Biochemist: We have a nanobody against a glutaredoxin family protein from Bacillaceae.
The target is: MKQQLTLYSKQNCHLCEVAKEELEKVKKQIGCSYEEIDIYENDELLELYGLMIPVVQYNGEIIQYGQITHHAITSFLNNGT
The starting design is: QVQLVESGGGVVQTGDSLMLSCTVSGHVDSRNPRGWFRQTPRKQREFVAAINYNGYVEIYGNSVKGRFTVSRDNAKNMVYLRMNSLKPEDTAVYFCAVHSRRDGGFFYEKYYKYWGQGTQVTVSS
How does it sit?

Structural biologist: Numbering each chain sequentially, its CDR2 lies along the target's E61 to Y65 strand. CDR3 covers target L48, Y49, L51, M52 and I62, while binder R31, R101 and K110 form salt bridges with target E61, E44 and E47, respectively. All structures and binding effects here are computed, not measured, and may be mistaken. Each round edits the best design so far, the incumbent, and is compared with it.

Biochemist: What does F to T at position 107 do?

Structural biologist: F107, in CDR3, rests against target L51. The edit is predicted to weaken binding. No reliable pose emerges, but threonine probably offers that leucine too little hydrophobic surface.

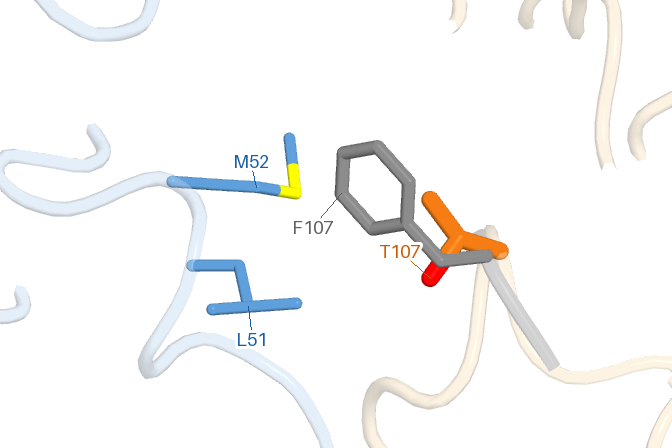
F to T at position 107, overlaid on the incumbent near target L51 and M52, with the old side chain gray, the new orange and target residues blue. Each close-up shows one of several predicted models, with close polar atoms joined by dashes; the text counts only contacts that most of the models share.

Biochemist: And Y to R at position 53, E to M at 58, G to R at 104 and F to L at 106?

Structural biologist: Y53 touches target E61, E58's backbone bonds to target Y65, G104 grazes target L48, Y49 and I62, and F106 covers target M52 and I62. The combination is predicted to be very harmful. Its placement is uncertain; arginine may crowd position 104, but no edit is isolated.

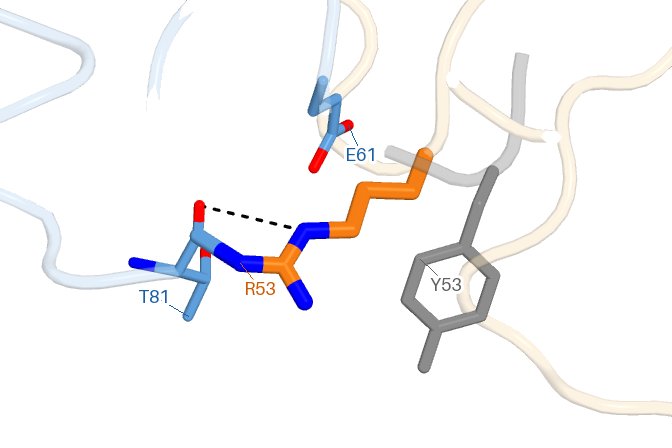
Y to R at position 53, with target E61 and T81.

Biochemist: What about Y to F at position 53, Y to L at 56, D to N at 103 and F to Y at 107?

Structural biologist: The three rings meet target E61, F76 and L51, respectively, and D103 hydrogen-bonds to target Y49, Q57 and the I62 backbone. This round is predicted to be harmless, with no real gain, so the incumbent stays. N103 bonds to the target's G60 backbone instead, L56 contacts target I63 and F76, and Y107 keeps target L51. Gains and losses may cancel.

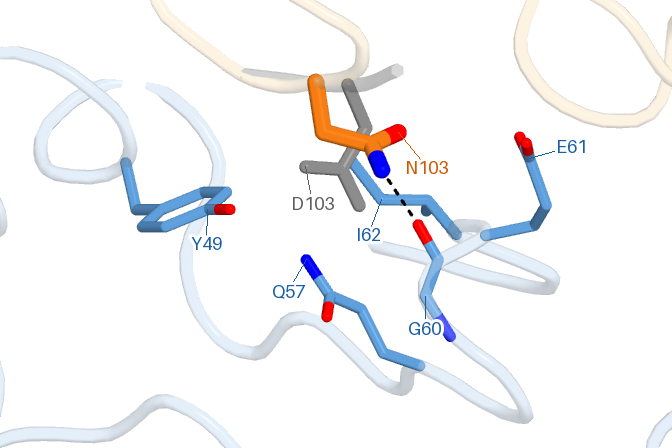
D to N at position 103, with target Y49, Q57, G60 and I62.

Biochemist: G to K at position 105?

Structural biologist: G105 makes a backbone-to-backbone hydrogen bond with target L48. Lysine is predicted to weaken binding greatly. With no dependable pose, I can only infer that this close approach leaves little room for a side chain.

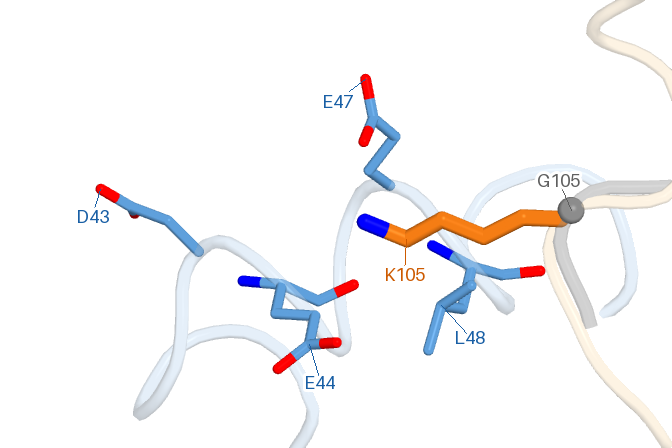
G to K at position 105, overlaid near target E44, E47 and L48.

Biochemist: How about N to D at position 52, Y to F at 56, R to M at 102 and D to W at 103?

Structural biologist: N52 and D103 both bond to the target's I62 backbone, Y56 meets target F76, and R102 brushes target G60. Together the edits are predicted to be harmful. The new contacts are unclear, though tryptophan may fit poorly among D103's polar partners.

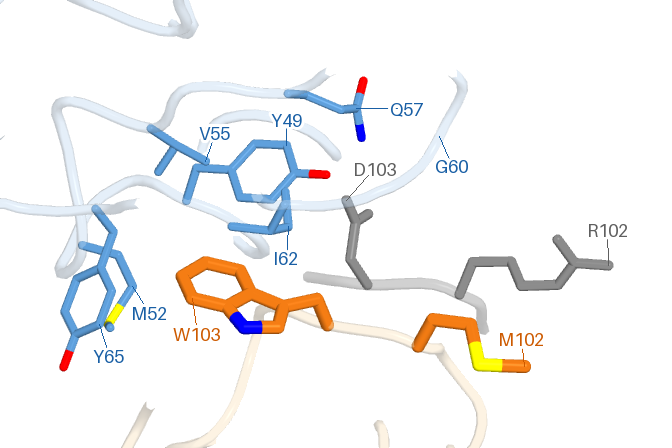
D to W at position 103 and R to M at 102, with target Y49, Q57, G60 and I62.

Biochemist: Take P to A at position 33, D to S at 103, Y to K at 108 and K to R at 110.

Structural biologist: P33, in CDR1, has no lasting contact, and Y108 skims target E47 and L51. D103 holds its hydrogen bonds and K110 its salt bridge. This set is predicted to weaken binding sharply. It has no settled pose, and the cause is unresolved.

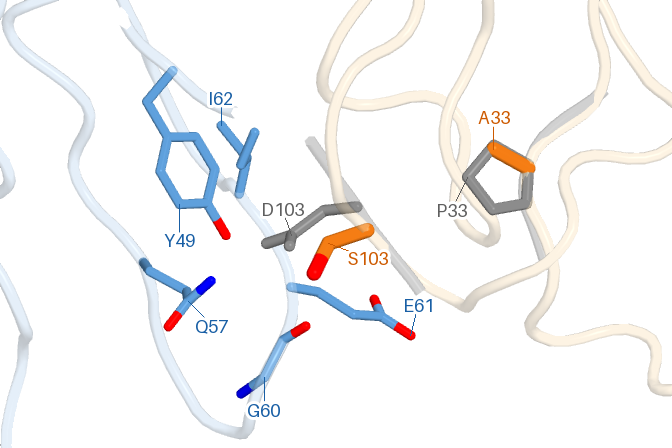
D to S at position 103 and P to A at 33, overlaid with target Y49, Q57 and I62.

Biochemist: And N to T at position 52, D to S at 103, G to R at 104 and Y to N at 108?

Structural biologist: N52 and D103 bond to the target strand, while G104 and Y108 lightly touch the region around target L48. The round is predicted to be very harmful. Arginine at 104 is again a suspect, but the geometry is too uncertain to assign blame.

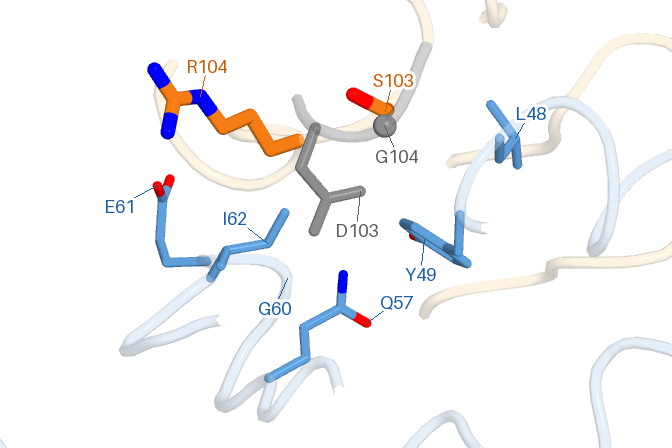
D to S at position 103 and G to R at 104, with target L48, Y49, Q57 and I62.

Biochemist: What of G to V at position 105?

Structural biologist: That is the glycine bonded to target L48, and valine is predicted to weaken binding greatly. No clear pose results. Since charged and hydrophobic replacements fare alike, glycine's small size or backbone freedom probably matters.

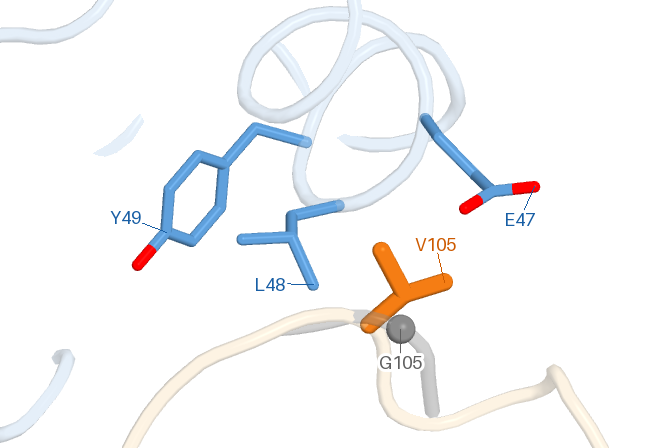
G to V at position 105, overlaid near target E47, L48 and Y49.

Biochemist: Consider R to G at position 31, R to T at 102, G to F at 104 and F to L at 107.

Structural biologist: R31 pairs with target E61, R102 and G104 make glancing contacts, and F107 leans on target L51. These edits are predicted to be harmful. Lacking a trustworthy pose, I cannot separate lost charge, crowding and reduced packing.

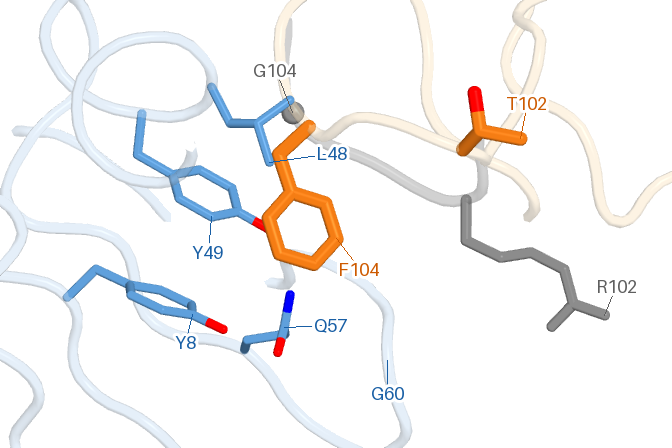
G to F at position 104 and R to T at 102, overlaid near target L48, Y49, Q57 and G60.

Biochemist: Y to L at position 108 alone?

Structural biologist: Y108 only just reaches target E47 and L51. Leucine is predicted to weaken binding. Such faint contacts do not explain that, and the new pose is uncertain; perhaps the ring supports CDR3's shape.

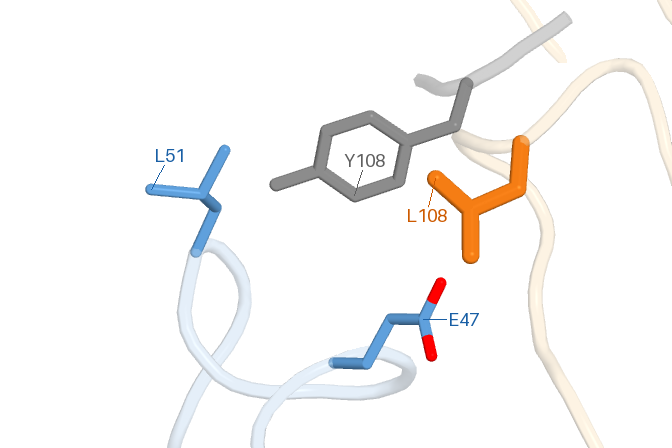
Y to L at position 108, with target E47 and L51.

Biochemist: And K to A at position 110?

Structural biologist: K110 pairs with E47 on the target's helix. Alanine is predicted to be very harmful. The variant cannot be placed reliably, but losing the positive charge opposite that glutamate is a likely cause.

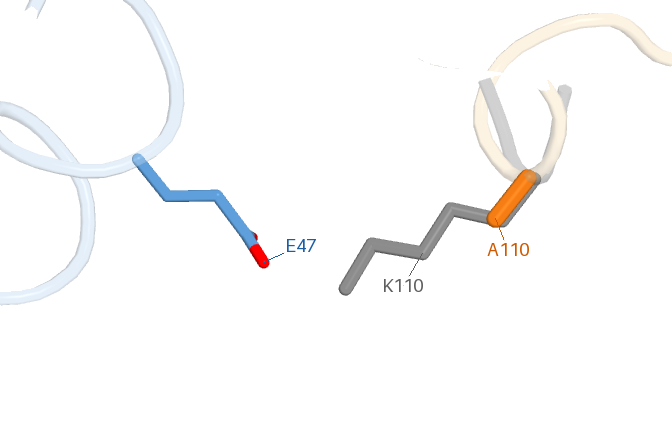
K to A at position 110, overlaid near target E47.

Biochemist: What about E to T at position 58, G to S at 105, Y to I at 108 and Y to R at 111?

Structural biologist: E58 and G105 bond through their backbones to target Y65 and L48. Y108 grazes target E47, while Y111 hydrogen-bonds to it and lies against target L48. Binding is predicted to weaken greatly, with no clear pose. That fits the single edits at 105 and 108, though any of the four could contribute.

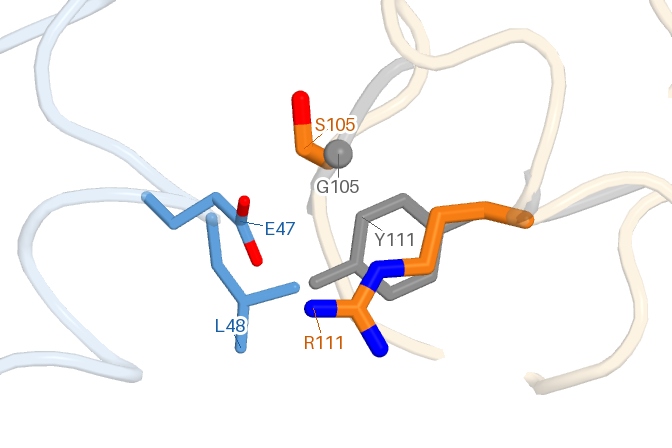
Y to R at position 111 and G to S at 105, overlaid near target E47 and L48.

Biochemist: N to Q at position 52?

Structural biologist: N52, in CDR2, hydrogen-bonds to the target's I62 backbone. Glutamine is predicted to strengthen binding greatly, and this becomes the incumbent. Q52 keeps the bond and also presses against target I62. Binder D103 gains contact with target E61, while binder I59 loses target M52. The extra methylene probably adds packing while preserving the amide's bond.

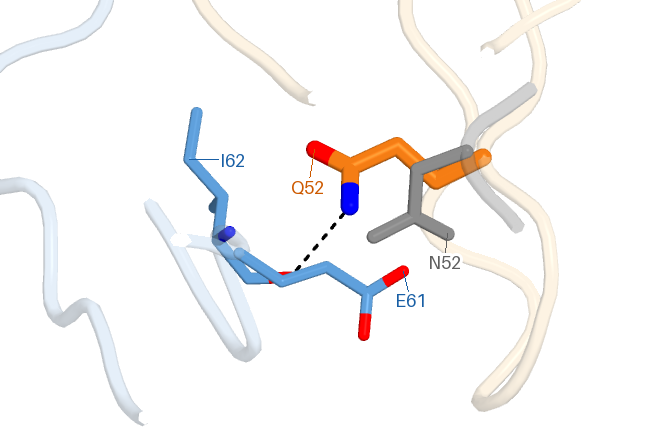
N to Q at position 52, with target E61 and I62.

Biochemist: Then Y to G at position 53, N to H at 54, E to A at 58 and D to S at 103?

Structural biologist: In this incumbent, Y53 and N54 only brush target E61, E58's backbone bonds to target Y65, and D103 bonds to target Y49, Q57 and I62. The set is predicted to be very helpful, and all four edits carry forward with Q52.

The G53 and H54 backbones now bond to target E61, which loses its salt bridge with binder R31. H54 also meets target F76 and bonds to the I62 backbone, and A58 retains the backbone bond. S103 keeps target Y49 and Q57 and adds the G60 backbone. CDR2 may fit the strand more closely, but the credit belongs to the group.

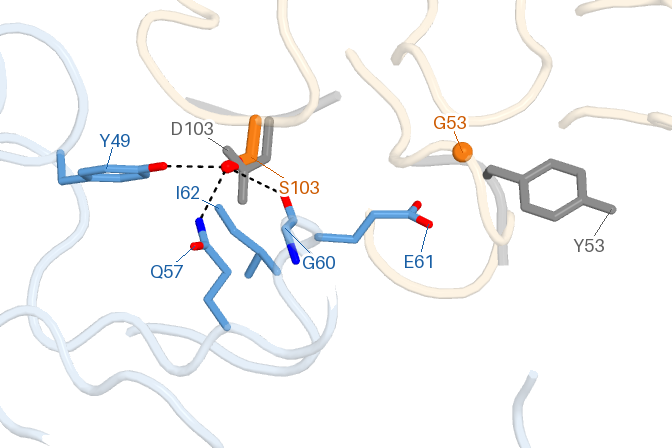
D to S at position 103 and Y to G at 53, with target Y49, Q57, G60, E61 and I62.

Biochemist: How about R to G at position 102, S to L at 103, Y to W at 108 and Y to F at 111?

Structural biologist: R102 now rests on target G60 and Y108 on target E47. S103 has the bonds just described, and Y111 bonds to target E47. The round is predicted to be very harmful, so the incumbent stands. L103 bonds only through its backbone, to target Y49, F111 loses its hydrogen bond, and G102 has no stable contact. Removing those hydroxyls at 103 and 111 may outweigh W108's new contacts with target L51 and the E47 backbone.

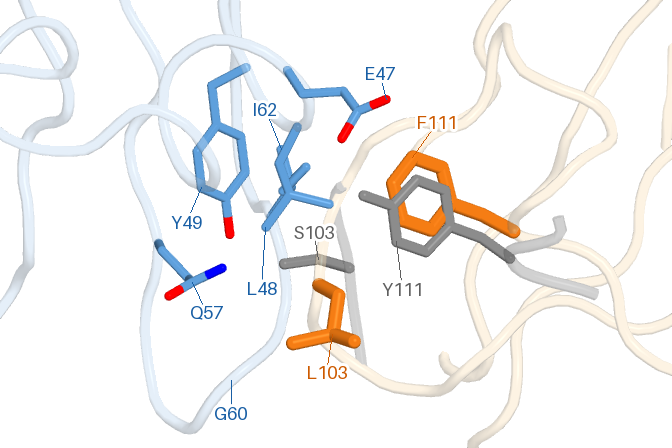
S to L at position 103 and Y to F at 111, with target E47, L48, Y49 and Q57.

Biochemist: And Q to N at position 52?

Structural biologist: Q52 lies against target E61 and I62 and bonds to the latter's backbone. Reverting is predicted to weaken binding greatly. N52 keeps the bond but loses the packing, G53 loses its bond to target E61, and R102 and S103 let go of target G60. Glutamine's reach seems to help seat both loops.

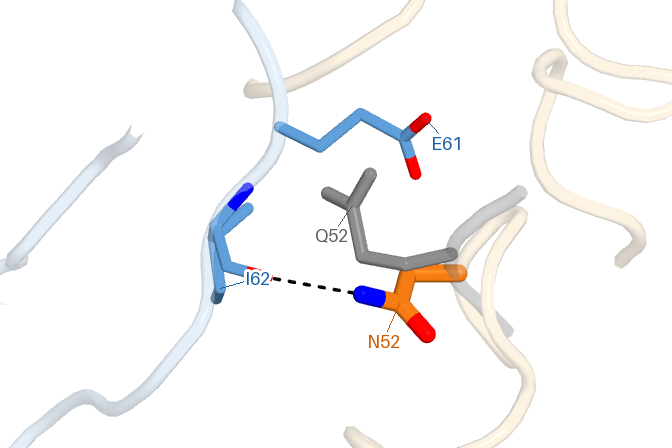
Q to N at position 52, with target E61 and I62.

Biochemist: Which design comes out best?

Structural biologist: The one carrying Q52, G53, H54, A58 and S103. It is predicted to bind far more strongly than the start, with a confidently modelled interface.
Its sequence is: QVQLVESGGGVVQTGDSLMLSCTVSGHVDSRNPRGWFRQTPRKQREFVAAIQGHGYVAIYGNSVKGRFTVSRDNAKNMVYLRMNSLKPEDTAVYFCAVHSRRSGGFFYEKYYKYWGQGTQVTVSS

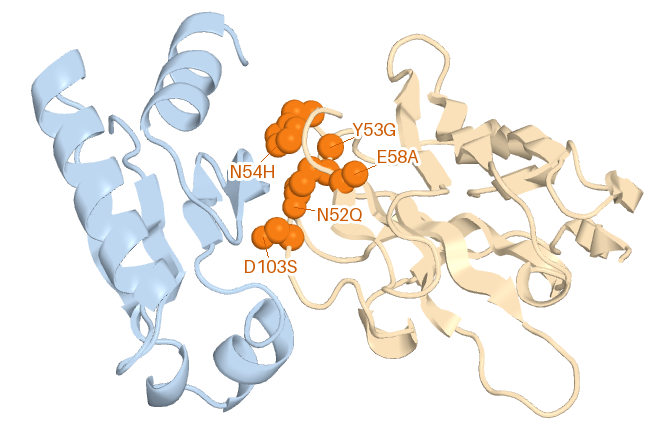
The whole final complex, target pale blue and binder pale orange, with side chains that differ from the start as orange spheres.

Biochemist: So what does this target want from a binder?

Structural biologist: Along the target strand, the predictions favor glutamine over asparagine at binder position 52, for packing as well as hydrogen bonding. They favor G53, H54, A58 and a small, polar S103 as a group. Hydrophobic binder residues V57, I59, F106 and F107 cover the target's L51, M52, I62 and Y65 patch, though only F107 is probed alone.

At the target helix, they favor glycine at binder position 105, tyrosine at 108 and a positive lysine at 110, with binder R101 and Y111 keeping their contacts to target E44 and E47. They argue against side chains at 105, removing the charge at 110 or the rings at 107 and 108 and, less certainly, adding bulk at 103 or 104.